# Sequence changes in a minibinder against ribonuclease P protein

The target is the ribonuclease P protein component from Porphyromonas.

Target sequence: MNPNGLSKEERLYLNREVEALFASRKSFSAFPFRIIIQTEEGCEGGVKILVSIPKKRLKHATDRNTMKRRTRESYRTNKSAIVAFARENGLVIRIGFLYIANELTPSDKVLRSVQYALDKIVSVLNE

Starting binder sequence: DPLSPEAIKAFLKRFRRLYREFKRLMKNDDPKSPRMRRAYRELLKALAEFRRIFGGDDDDEDDEDQDLFDDTFETLYEYKERLLQ

Predicted complex (target, then binder):
Amino acid sequence: MNPNGLSKEERLYLNREVEALFASRKSFSAFPFRIIIQTEEGCEGGVKILVSIPKKRLKHATDRNTMKRRTRESYRTNKSAIVAFARENGLVIRIGFLYIANELTPSDKVLRSVQYALDKIVSVLNE
Amino acid sequence: DPLSPEAIKAFLKRFRRLYREFKRLMKNDDPKSPRMRRAYRELLKALAEFRRIFGGDDDDEDDEDQDLFDDTFETLYEYKERLLQ
């Protein structure tokens, strides 16, 4: 098992999942991202993510690919706690990472922001 | 059931048309009008179908279709945020 890998089950790709994310009113800023959260009760629970890096934010494709990679790696290396939380509570947690900065963000900052976002999601859902 | 290349091309052509129309309406229409809400619903359904067709693998190399998805996602999300205000 690759604990840091992102499996097909961890990706938001079903039609209803994308629409559910847009129906959600739960969001917050964790610069360089706007974080969008949708939850639903499910037997096994789990976490699914989507990363969006719009062209109007970063004009060069290589920069957008860099940020997608940095974001996915930061999630992969820090997902354990939120995945465990989701499973313990029978929740499917859907997270959108929408890039809102207008330049590249260094890897260490992306890591800290993803860590913050994941911790905050768990905190908000425990309230 | 994979779509034929012709069906994919037709989908992308329709998707780009919906995106252009939505952008024009955002500029010139009341965000709560029935026309604007209908355009939002159509583009959102198309965006979700886009993700189903193209968005299976996070490890893909640079993909111009993924760029279109990302731009449309932000545009729709910004519109939705304006409605909530």

All structures and binding outcomes described here are computed predictions rather than measurements.

## 1. L44→W/R51→L

In the binder's second helix, L44 rests against target F22, while R51 contacts target L12, Y13, V18 and L50 and hydrogen-bonds to the L12 backbone. Relative to the starting design, L44→W/R51→L makes the predicted interaction much weaker. W44 touches target E19 and F22, but L51 keeps only V18. Losing arginine's reach and hydrogen bond may contribute.

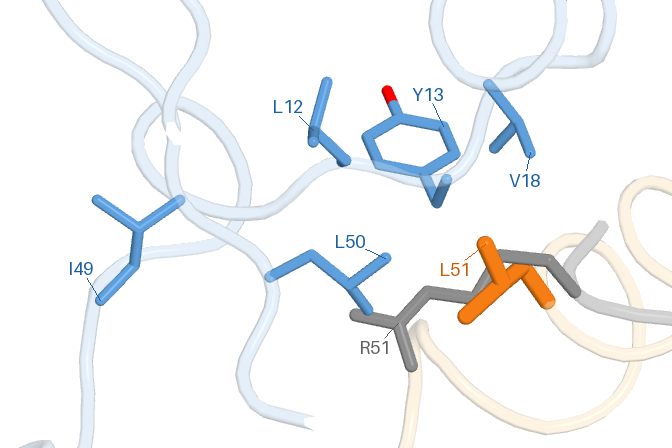
R51→L near target L12, Y13, V18 and L50, with the old side chain gray, the new one orange and target residues blue. These views use one predicted model apiece and draw its polar contacts as dashes; only those that persist from model to model count as bonds in the text.

## 2. L44→S/D67→P

Binder L44 contacts target F22, and D67, in the third helix, touches target K55 and forms a salt bridge with R64. On this prediction, L44→S/D67→P would make binding much weaker. S44 only grazes F22, and P67 touches both basic residues without pairing charges. Lost hydrophobic contact and lost electrostatic attraction could each be responsible.

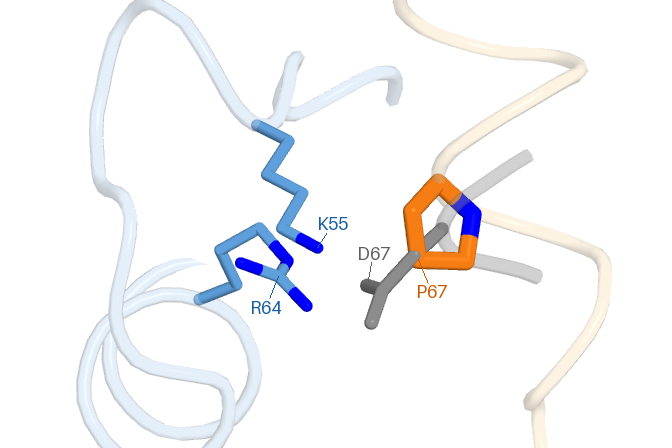
D67→P beside target K55 and R64.

## 3. L44→V/D70→T

Binder L44 meets target F22. In the third helix, D70 hydrogen-bonds with target S52 and I53 and pairs with K68. With L44→V/D70→T, predicted affinity falls sharply. V44 touches target E19 instead of F22, and T70 stays against S52 and I53 without the polar bonds, suggesting that threonine cannot replace the carboxylate. Either change may share the blame.

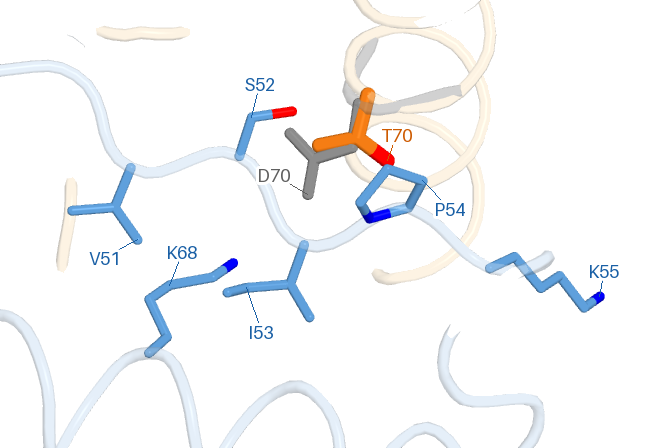
D70→T with target S52, I53 and K68.

## 4. L47→Y

Binder L47, in the second helix, lies against target F22. The predicted outcome for L47→Y, compared with the starting design, is a loss. Y47 keeps F22 and adds target V18, which binder R51 no longer touches. The larger ring may crowd its neighbors.

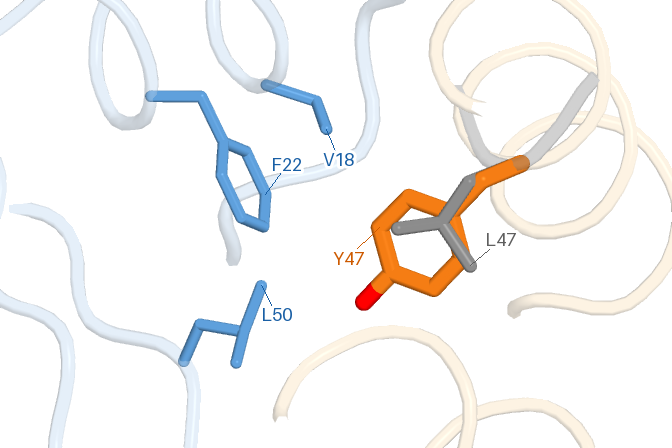
L47→Y near target V18, F22 and L50.

## 5. L44→R/E81→I

Binder L44 contacts target F22, while E81, in the third helix, brushes target S27 and R34. Relative to the starting design, L44→R/E81→I weakens the modelled interaction. R44 retains F22 and gains a salt bridge to target E19, but I81 has no stable contact and binder R51 loses target L50. The new charge pair apparently does not offset the losses.

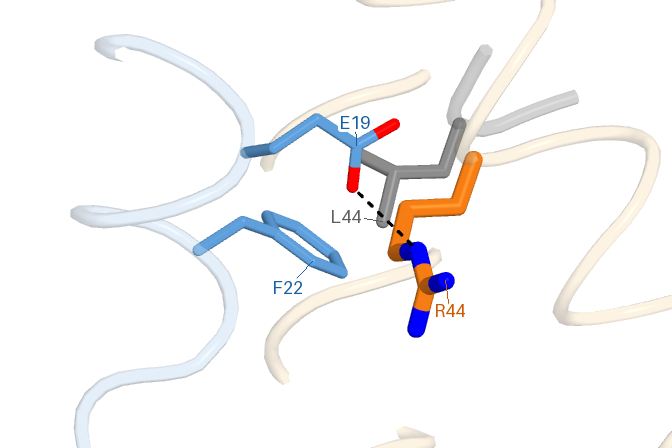
L44→R beside target E19 and F22.

## 6. R52→E/D71→S

In the binder's second helix, R52 touches target N15 and shares a backbone hydrogen bond with Y13. In the third, D71 hydrogen-bonds to the backbone of target K55. On this prediction, R52→E/D71→S would make binding stronger, and both changes are carried forward. E52 keeps the Y13 bond, adds contact with target L14 and bonds to the N15 backbone, while S71 only skims target P54 and K55. Glutamate may suit this largely basic target better, but neither change is tested alone.

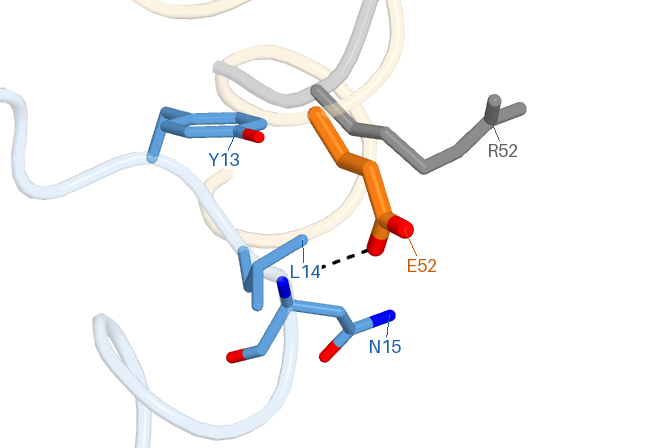
R52→E with target Y13, L14 and N15.

## 7. L47→Y

In the binder carrying E52 and S71, L47 still meets target F22. When it is modified through L47→Y, predicted affinity drops steeply. Y47 again adds target V18, while binder A48 loses target E19 and binder F69 loses target L50. As in trial 4, the added bulk seems to disturb packing elsewhere.

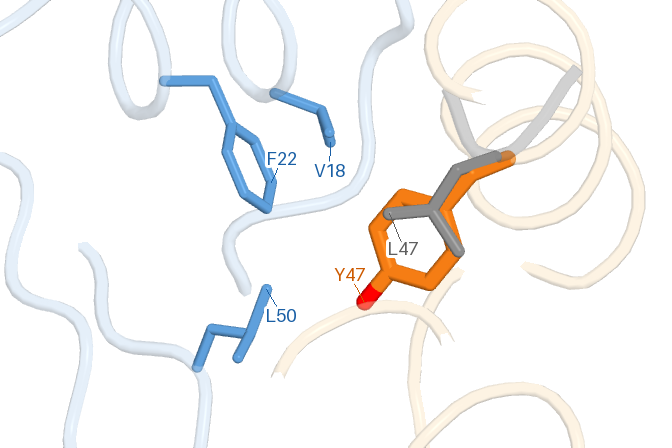
L47→Y alongside target V18, F22 and L50.

## 8. F73→Y

Binder F73, in the third helix, sits among target L21, F22, I36, L50 and S52. Against the best design so far, the computed outcome for F73→Y is a large loss. Y73 gains target L98 but gives up L21 and S52. This mostly nonpolar site probably accommodates a hydroxyl poorly.

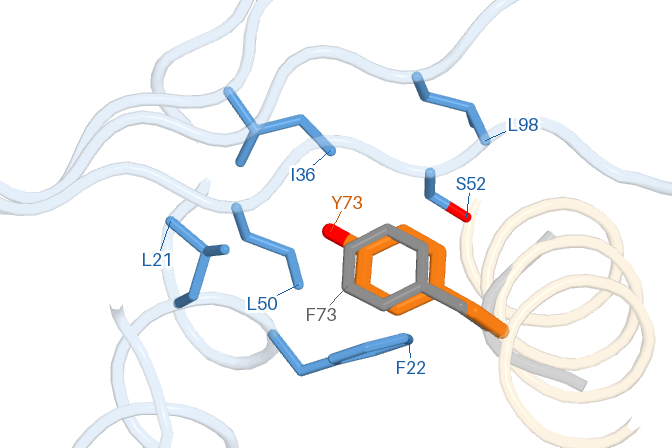
F73→Y among target L21, F22, I36, L50, S52 and L98.

## 9. F73→P

Binder F73 occupies the same hydrophobic patch, around target F22 and L50. Relative to the best design so far, F73→P makes the predicted interaction far weaker. The variant cannot be placed reliably on the target, so its contacts are unknown. Proline removes the aromatic ring and may also distort the helix.

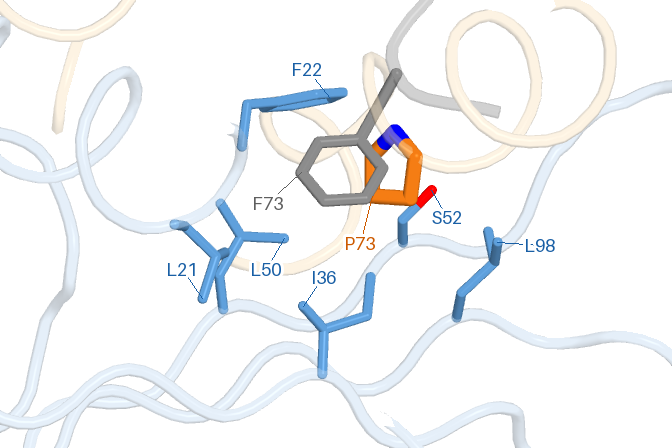
F73→P laid onto the earlier design's pose, near target L21, F22, I36 and L50.

## 10. R51→M

Binder R51 hydrogen-bonds to the backbone of target L12 and lies along Y13, V18 and L50. On this prediction, R51→M would weaken binding greatly. M51 keeps Y13 and V18 but loses L50 and the hydrogen bond. Consistent with trial 1, a nonpolar chain seems unable to replace arginine's polar tip.

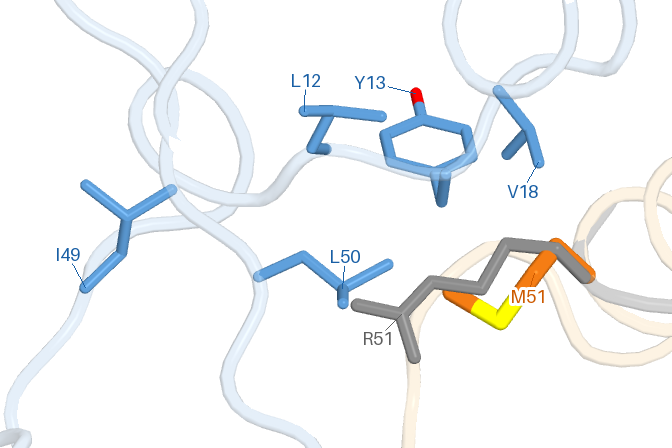
R51→M near target L12, Y13, V18 and L50.

## 11. L84→A

Binder L84, at the end of the third helix, scarcely reaches target R25. With L84→A, predicted affinity holds about steady, and the change is not kept. A84 makes no persistent contact, and there was probably little to lose at this edge.

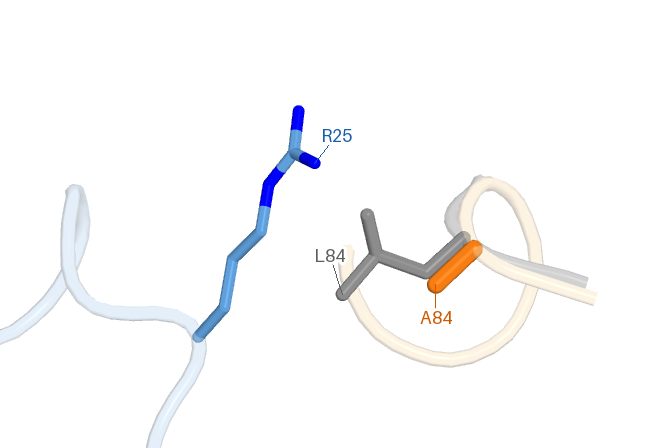
L84→A beside target R25.

## 12. L44→F/E81→I

Binder L44 rests on target F22, and E81 lightly touches target S27 and R34. Compared with the best design so far, L44→F/E81→I gives a large predicted loss. F44 contacts target E19 and F22, while I81 disengages. Binder L47, A48 and R51 lose target F22, V18 and L50, respectively, so the ring may displace the second helix, though its effect is not isolated.

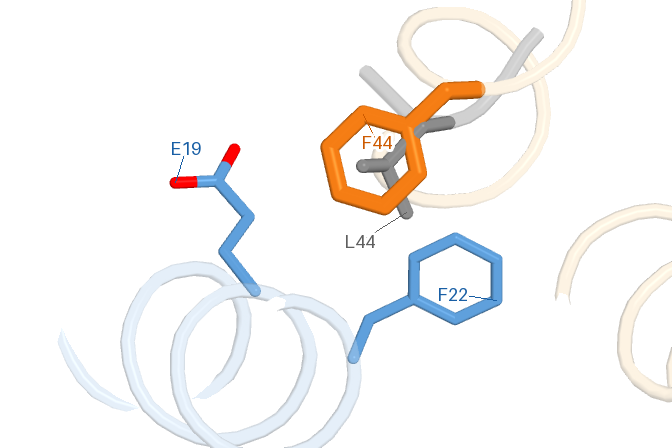
L44→F with target E19 and F22.

## 13. E74→K

Binder E74, in the third helix, contacts target P54, K56 and L98 and forms a salt bridge with R57. Relative to the best design so far, E74→K makes the modelled interaction weaker. K74 packs only against P54 and brings positive charge near K56, which loses its salt bridge to binder E78. Repulsion is the likely cause.

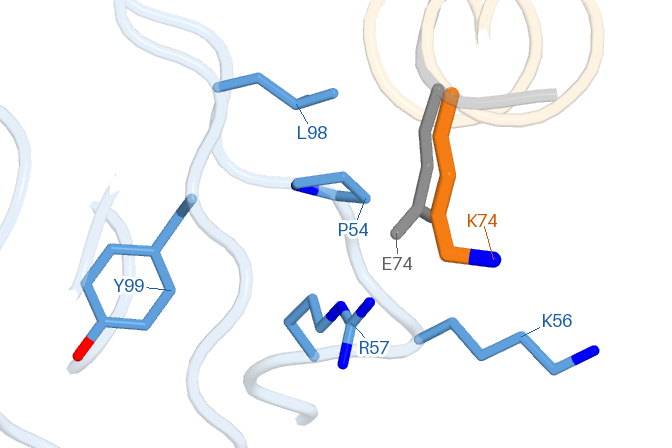
E74→K near target P54, K56, R57 and L98.

## 14. L44→F/D57→Q

Binder L44 touches target F22, and D57, in the binder's loop, grazes target R11. On this prediction, L44→F/D57→Q would make binding much weaker. Q57 remains peripheral, F44 adds target E19, and the same second-helix contacts disappear as in trial 12. The repetition points toward phenylalanine without proving it responsible.

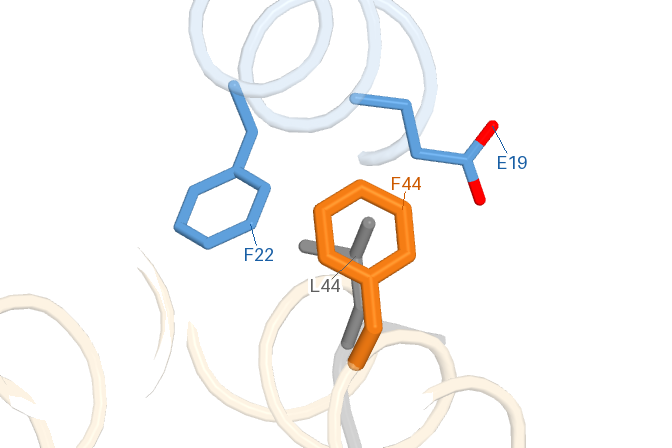
L44→F alongside target E19 and F22.

## 15. E52→R/E78→P

Binder E52 engages target Y13, L14 and N15, while E78, in the third helix, pairs with target K56. When the binder is modified through E52→R/E78→P, its predicted affinity falls. R52 loses L14 and the bond to the N15 backbone, and P78 makes no lasting contact. Both losses may matter, as may helix strain from proline.

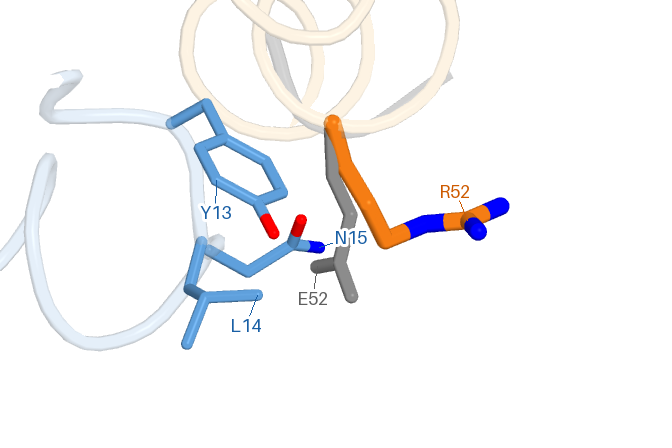
E52→R with target Y13, L14 and N15.

## 16. Y77→V

Binder Y77, in the third helix, hydrogen-bonds to target S27 and contacts R34, I36 and L98. Against the best design so far, the predicted outcome for Y77→V is a gain, and the change is kept. V77 gives up S27 and R34, retains I36 and L98 and adds target F22, while binder F73 now also reaches L98. A compact nonpolar residue may let the helix fit this patch more closely.

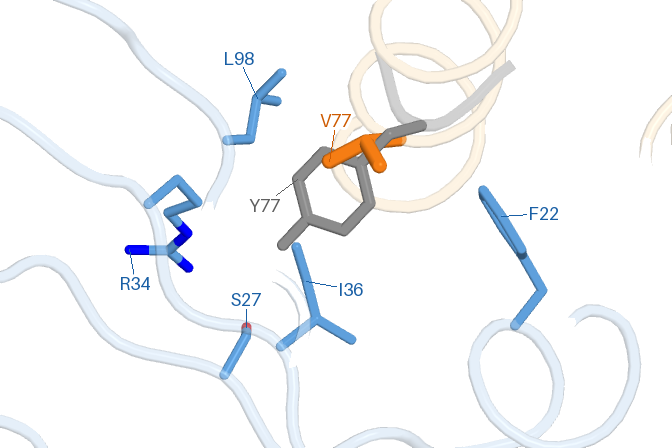
Y77→V among target F22, S27, R34, I36 and L98.

## Final design and target preferences

The best design overall carries R52→E/D71→S/Y77→V. It is predicted to bind far more strongly than the starting design, with a confidently modelled interface.

Final binder sequence: DPLSPEAIKAFLKRFRRLYREFKRLMKNDDPKSPRMRRAYRELLKALAEFREIFGGDDDDEDDEDQDLFDSTFETLVEYKERLLQ

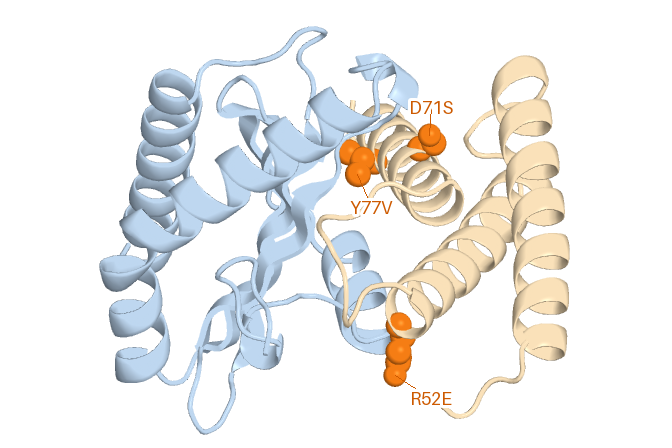
The final complex, with the target pale blue, the binder pale orange and side chains that differ from the start as orange spheres.

The predictions favor a closely fitted hydrophobic core over target L21, F22, I36, L50 and L98. The binder supplies phenylalanine at 73, compact valine at 77 and leucines at 44 and 47, although position 44 is only ever changed alongside another. Binder F69 and L76 also contact this surface but are untested.

Around that core, the predictions favor binder side chains that bond to the target backbone: arginine at 51, aspartate at 70 and glutamate at 52, the last introduced together with serine at 71. Acidic binder residues complement the target's basic rim, with D67 facing R64, D70 facing K68, E74 facing K56 and R57, and E78 facing K56.

The predictions disfavor tyrosine at binder 47 or 73, a nonpolar replacement at 51 and positive charge at 74. Every variant that replaces L44 or puts proline in the third helix is also predicted to bind more weakly.